# A Helical Minibinder Against an IrrE N-Terminal-Like Protein

The starting design is a 79-residue minibinder that lays its second helix across the target, with smaller contributions from its first and third. The target is an IrrE N-terminal-like domain-containing protein from Campylobacterales, possibly represented here by a single domain. Nothing has been assayed: all structures and effects on binding are a model's predictions.

Target sequence: MSEARYTKEQISNLAADVLEFYSNKQYPVKVLSIAHNLGLQVFKTTFSRDDVSGMLKAQEAKIYIAESDGIRRQRFSIAHEIGHYVLHYKGNIFAEKEEKKHISYRNNLSSLGFSIKEIEANFFAANLLMPQDRVKELYEQGFSLYEIADFFQVSYAAMAHRFDFLGYD

Starting design: MSTEEIIKNAKKIIKKAKKNPKKTPKNEIFSPIIELRALAANTKDPEIREEAKELIREMLELLKEIKKAQGEDDDDDDD

A model of the two together, with the target as the first chain:
Amino acid sequence: MSEARYTKEQISNLAADVLEFYSNKQYPVKVLSIAHNLGLQVFKTTFSRDDVSGMLKAQEAKIYIAESDGIRRQRFSIAHEIGHYVLHYKGNIFAEKEEKKHISYRNNLSSLGFSIKEIEANFFAANLLMPQDRVKELYEQGFSLYEIADFFQVSYAAMAHRFDFLGYD
Amino acid sequence: MSTEEIIKNAKKIIKKAKKNPKKTPKNEIFSPIIELRALAANTKDPEIREEAKELIREMLELLKEIKKAQGEDDDDDDD
């Protein structure tokens, strides 16, 4: 019944690898620096559709994010597109003949509803921006959801989802 | 690329990096890890899966050596 290519543990491990290679345990995570270290360029743009927050042109190694989004949303969008690059482009080892091109990711999700790849990219982004070890540490020190979200520079909604996943509150 | 190609390339990179950790770019180690994790996640062959996991572990240990040799050790622990 499962259609996922990666388990949540596998996604968490890969996000942790990215942090281990390209982050010096500095918080909030320098997501733009990580993108650059992976060879990705990040551009701010105005999308023709209001429901699009980001796009990856994987073969060109280019990420586009909505200029109109707030900074915390932009950070999440960058992390989300890094997830696609790592999991669905570089990690697409079996599609050597066909899927080296990736054009418009978010538009497909918006028109088709939920997809497994979007769920995987969201979970990757959550792990990249809100590392479980550091979230646990702050939670056990008594910091509130809001304080922890501010520490990581993520939205309160994103941290609430992270708390639900981790079993906090 | 093929399973054999991924594994052979990873072994080659490990051997090269062990000789010269000071001069090994981290991207040379990270790119094969992406492929190995995808292989481990998607292969139906348990022998291949375990080999990929072993190589990943070896490469992550090698990263620690590379960071030390290049002076990129962790700069802080929050507590």

On the binder's helix 2, Phe30 lies among target Val18, Phe21, Tyr22 and Leu38, while Arg37 pairs with target Asp17. The far end of that helix meets target loop residues Tyr6, Ile93 and Phe94. Helix 3 runs past target Glu20 and Phe21, and helix 1 touches target Ile93. Each candidate carries substitutions in the incumbent, the best binder so far.

## 1. Asn27Leu

Binder Asn27, on helix 2, rests against target Tyr22 and hydrogen-bonds to it. According to the prediction, the Asn27Leu variant binds far worse than the starting design, which remains the incumbent. The candidate cannot be placed reliably on the target. A leucine side chain cannot hydrogen-bond, so the loss of that polar link is a plausible cause.

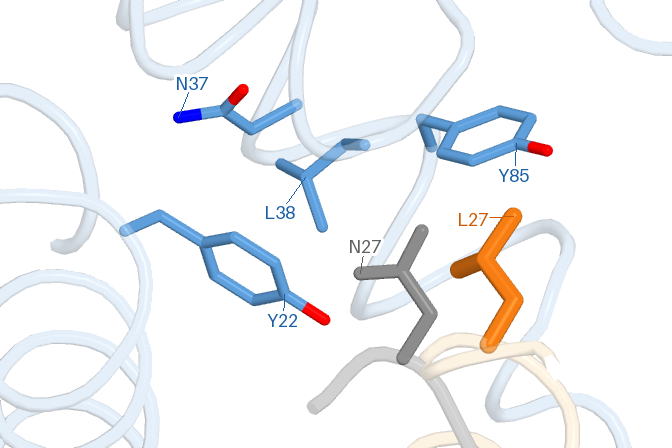
Asn27Leu beside target Tyr22, Asn37, Leu38 and Tyr85, with the old side chain gray, the new one orange and target residues blue. The close-ups each come from a single predicted structure, whose polar contacts are dashed; some don't hold up in repeat predictions, and the text doesn't count them.

## 2. Phe30Met/Ala41Arg/Asp79Gly

Binder Phe30 contacts target Asp17, Val18, Phe21, Tyr22 and Leu38. Binder Ala41 touches target Tyr6, and the terminal Asp79 has no lasting partner. Per the model, these substitutions lower affinity greatly, and they are discarded. No trustworthy complex emerges. Removing a well-surrounded ring or crowding target Tyr6 with arginine could each be responsible.

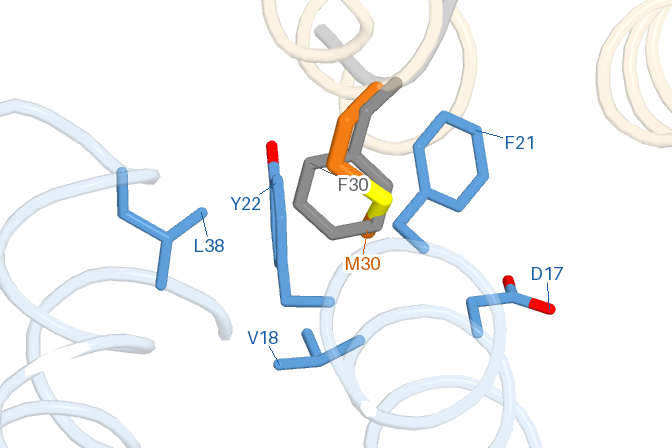
Phe30Met among target Asp17, Val18, Phe21, Tyr22 and Leu38.

## 3. Glu35Ala/Arg37Lys/Leu63Phe

Binder Glu35 leans on target Ile93, and binder Leu63 on target Glu20 and Phe21. Binder Arg37 lies along target Asn13 and Leu14 and forms a salt bridge with Asp17. This candidate is predicted to associate far less readily, so the incumbent stands. Its position on the target is too uncertain to show which substitution does the damage.

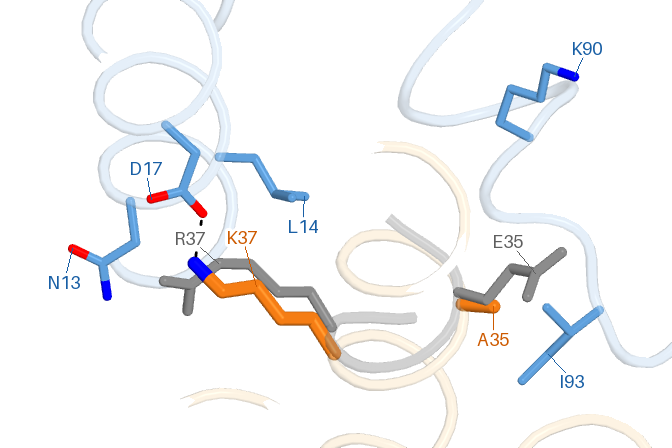
Arg37Lys and Glu35Ala with target Asn13, Leu14, Asp17, Lys90 and Ile93.

## 4. Ser2Thr

Ser2, in the binder's N-terminal loop, makes no persistent contact. According to the prediction, the Ser2Thr variant binds much as the incumbent does, and it is not adopted. Threonine also stays clear of the target, so its extra methyl group presumably has nothing to act on.

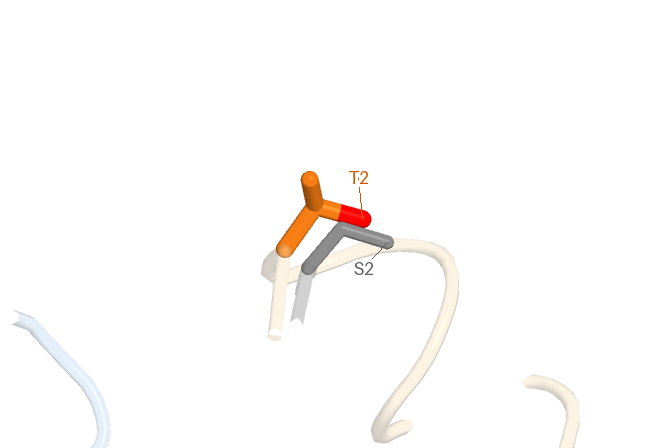
Ser2Thr, with no target residue near enough to draw.

## 5. Leu60Lys

Binder Leu60, on helix 3, only grazes target Asp17 and Phe21. Per the model, Leu60Lys leaves affinity about the same, and the incumbent stays. The lysine forms salt bridges with target Asp17 and Glu20, but binder Lys67 loses its own bridge to Glu20. Gain and loss may roughly cancel.

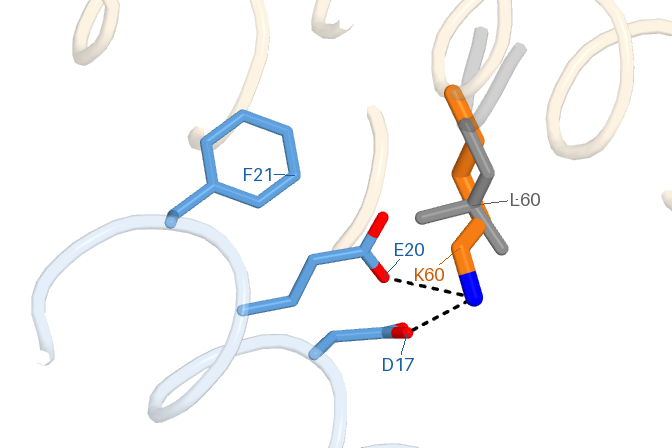
Leu60Lys facing target Asp17, Glu20 and Phe21.

## 6. Ser31Phe

Binder Ser31 sits on helix 2 without a steady partner. The Ser31Phe variant is predicted to associate more readily and becomes the incumbent. The new ring lies against target Leu38 and Lys90, probably burying nonpolar surface that serine cannot reach; the hydrocarbon stem of a lysine can offer such surface.

Other contacts shift too. Target Phe21 parts from binder Ile29, Phe30 and Ile33 and meets binder Leu60 and Lys64, while binder Ala38 gains target Tyr6.

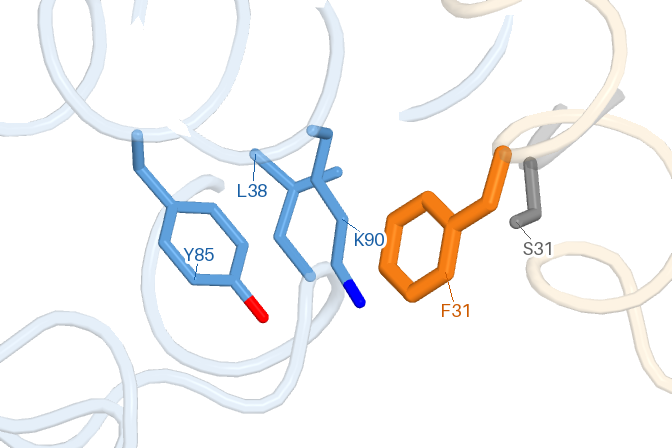
Ser31Phe beside target Leu38, Tyr85 and Lys90.

## 7. Leu60Lys alongside Phe31

In the new incumbent, binder Leu60 rests on target Phe21. According to the prediction, the Leu60Lys variant now binds better, and the substitution is carried forward. The lysine lies along target Asp17 and Phe21 and forms salt bridges with Asp17 and Glu20. Binder Lys64 also pairs with target Glu20, and binder Phe30 regains target Phe21.

This time no salt bridge is given up, which may explain the difference from candidate 5. The value of a substitution can depend on the residues already in place.

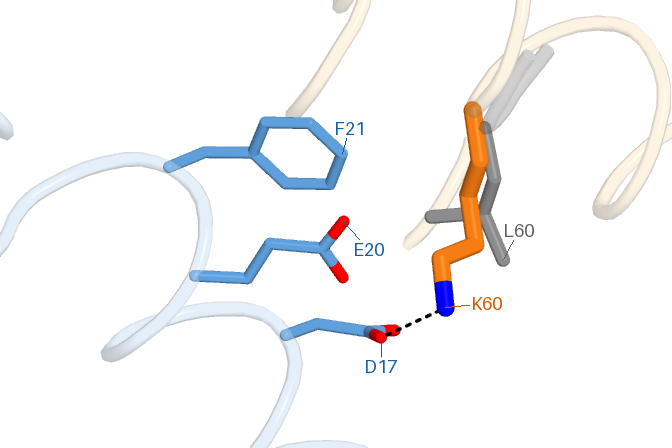
Leu60Lys in the Phe31 binder, with target Asp17, Glu20 and Phe21.

## 8. Ile34Thr/Leu63Ile/Lys67Met

Binder Ile34 sits against target Val86 and Lys90. On helix 3, Leu63 touches target Phe21, and Lys67 only brushes target Glu20 and Phe21. Per the model, the combination lowers affinity, and it is set aside.

Thr34 contacts target Leu14 and Gly91 instead, while Ile63 and Met67 both meet target Phe21. Binder Phe31 trades target Leu38 for Tyr85 and Val86. A smaller, polar residue may suit position 34 poorly, although its effect is not isolated.

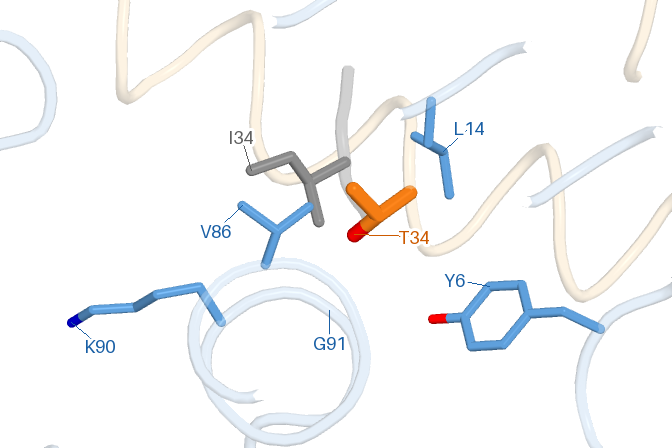
Ile34Thr among target Tyr6, Leu14, Val86, Lys90 and Gly91.

## 9. Phe30Ala

The ring of binder Phe30 is surrounded by target Asp17, Val18, Phe21, Tyr22 and Leu38. The Phe30Ala variant is predicted to associate far less readily than the incumbent and is rejected. Alanine reaches only target Phe21, which in turn loses contact with binder Lys64. This lone substitution suggests that filling the largely hydrophobic site is central to the interface.

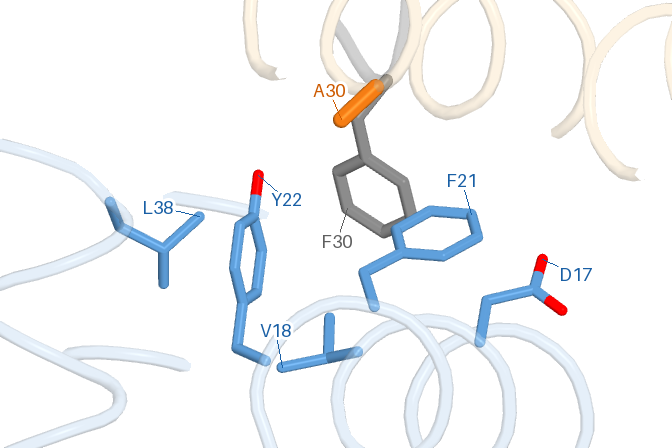
Phe30Ala with target Asp17, Val18, Phe21, Tyr22 and Leu38.

## 10. Met1Leu/Phe30Tyr/Ile34Val

Binder Met1 skims target Ile93, binder Phe30 occupies the site just described, and binder Ile34 contacts target Val86 and Lys90. According to the prediction, this variant binds worse, and the incumbent is retained.

Leu1 makes a backbone-to-backbone hydrogen bond with target Ile93. Tyr30 and Val34 keep the old partners and add target Val86 and Leu14, respectively. However, binder Lys60 and Lys64 leave target Phe21, and Lys64 loses its bridge to target Glu20. The loosened helix 3 may outweigh the gains, though no single substitution can be blamed.

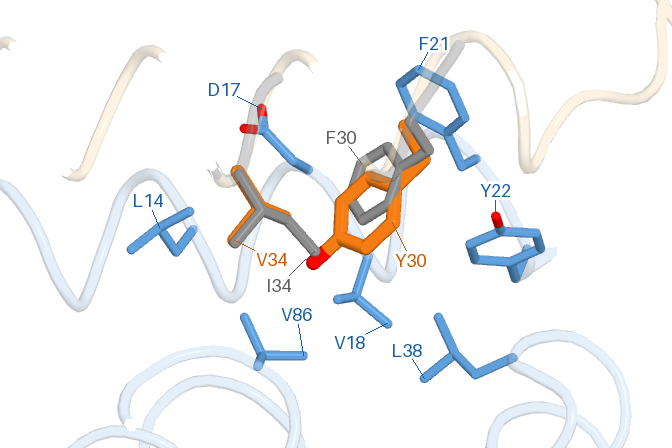
Phe30Tyr and Ile34Val with target Leu14, Asp17, Val18, Phe21, Tyr22, Leu38 and Val86.

## 11. Ile6Glu/Asn42Gln/Lys64Ala

Binder Ile6, on helix 1, touches target Ile93. Binder Asn42 meets target Ala4 and Phe94 and hydrogen-bonds to the backbone of target Arg5. Binder Lys64 pairs with target Glu20 and leans on Phe21. The candidate is predicted to associate far less readily and is dropped.

Glu6 and Ala64 scarcely reach the target, and Gln42 keeps its packing without the hydrogen bond. Losses on all three helices probably add up.

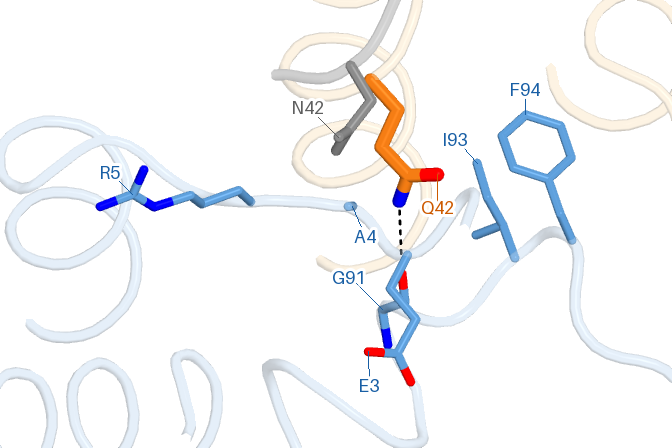
Asn42Gln near target Ala4, Arg5, Ile93 and Phe94.

## 12. Arg37Tyr/Asn42His/Lys64Arg

Binder Arg37 contacts target Leu14 and pairs with Asp17. As before, binder Asn42 engages target Ala4, Arg5 and Phe94, and binder Lys64 engages target Glu20 and Phe21. Per the model, the three substitutions together boost affinity, and all pass into the incumbent.

Tyr37 lies against target Asn13 and Leu14 and hydrogen-bonds to Asp17. His42 keeps target Ala4 and Phe94 but not the backbone bond, and Arg64 preserves both of the lysine's interactions. Binder Ala41 exchanges target Gln10 for Tyr6, binder Phe30 loses target Leu38, and binder Lys60 loses its bridge to target Glu20. Tyrosine's combination of a broad ring and a hydroxyl may help, but the credit cannot be divided.

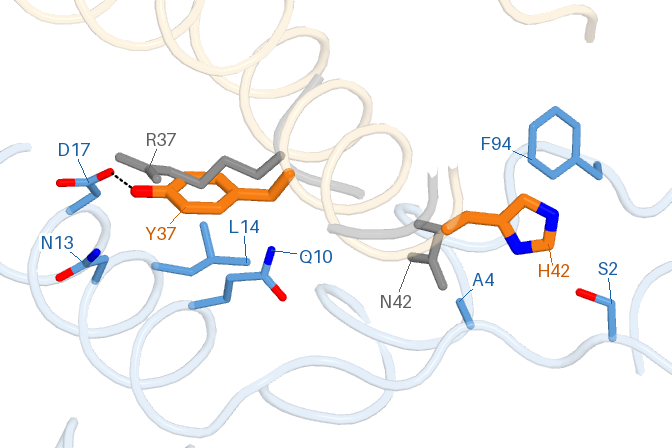
Asn42His and Arg37Tyr with target Ala4, Gln10, Asn13, Leu14, Asp17 and Phe94.

## 13. Lys67Met

Binder Lys67 now hydrogen-bonds to the backbone of target Glu20 and touches Phe21. According to the prediction, the Lys67Met variant binds about as well as the incumbent, which stays. Methionine keeps only the contact with target Phe21, so the hydrogen bond seems to contribute little. This also hints that the setback in candidate 8 comes from its other substitutions.

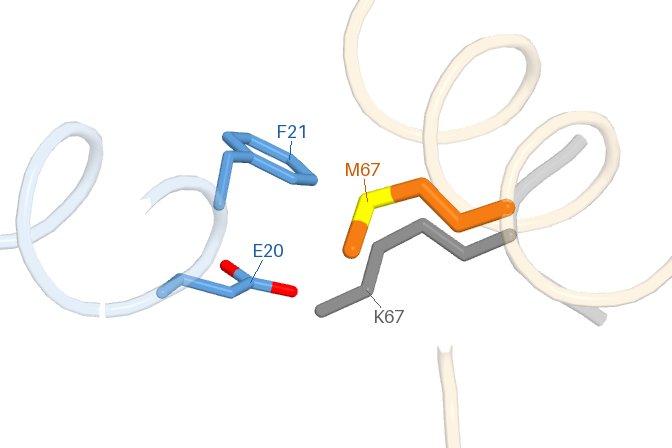
Lys67Met beside target Glu20 and Phe21.

## 14. Thr24Ser/Glu65Ala/Asp77Asn

Binder Thr24 and Asp77 lie in loops and Glu65 on helix 3, all without sustained target contact. Per the model, these substitutions hardly alter affinity, and none is kept. The replacements likewise stay off the interface, which probably explains the indifference.

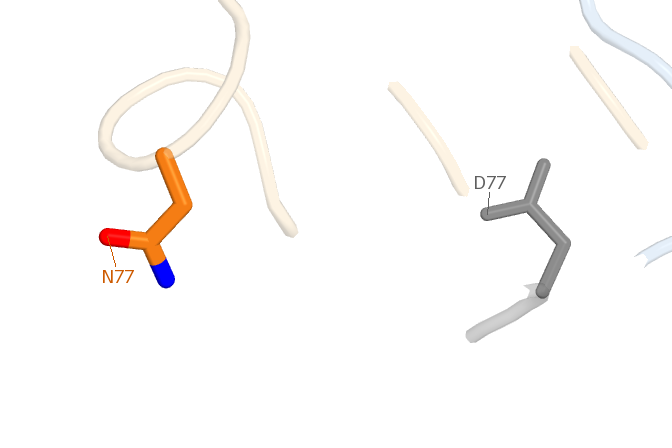
Asp77Asn, with the previous binder superimposed on the new pose and no target residue close enough to draw.

## 15. Ser2Thr in a different background

In this incumbent, binder Ser2 lightly brushes target Phe94. The Ser2Thr variant is predicted to associate about as readily, and serine stays. Threonine finds no stable partner, suggesting again that this position is peripheral.

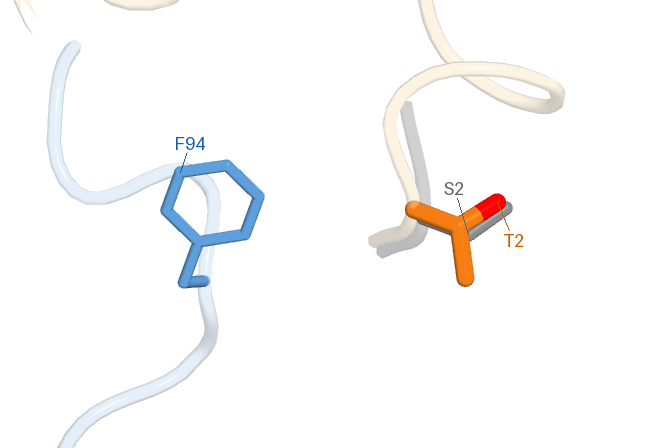
Ser2Thr near target Phe94.

## The final design

The best design is candidate 12, which carries Ser31Phe/Arg37Tyr/Asn42His/Leu60Lys/Lys64Arg. It is predicted to bind far better than the starting design, and its interface is modelled with confidence.

Final design: MSTEEIIKNAKKIIKKAKKNPKKTPKNEIFFPIIELYALAAHTKDPEIREEAKELIREMKELLREIKKAQGEDDDDDDD

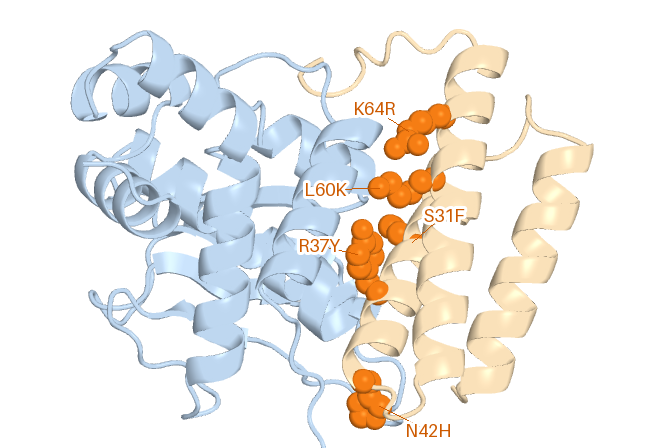
The whole final complex, with the target pale blue, the binder pale orange and side chains that differ from the start as orange spheres.

## What this target wants from a binder

The predictions favor a hydrophobic ridge on helix 2. Binder Phe30 fills the site around target Val18, Phe21 and Tyr22, and Phe31 extends the ridge to target Leu38 and Lys90. Beside them, polar Asn27 hydrogen-bonds to target Tyr22. Single substitutions support all three choices. Evidence is less direct, coming only from combinations, for isoleucine at 34 against target Val86, tyrosine at 37 against target Leu14 and Asp17, and histidine at 42 against target Ala4 and Phe94.

On helix 3, the predictions favor long, positively charged side chains that touch target Phe21 while reaching its acidic neighbors. Lysine at 60 pairs with target Asp17, helping once Phe31 is present, and arginine at 64 pairs with target Glu20.

The clearest things to avoid are alanine at binder position 30 and leucine at 27. Methionine or tyrosine at 30, smaller residues at 34, charge at 6 or 41, and alanine at 64 appear only in disfavored combinations and merit caution. The substitutions tried at 2, 24, 65, 67 and 77 make little difference to predicted binding.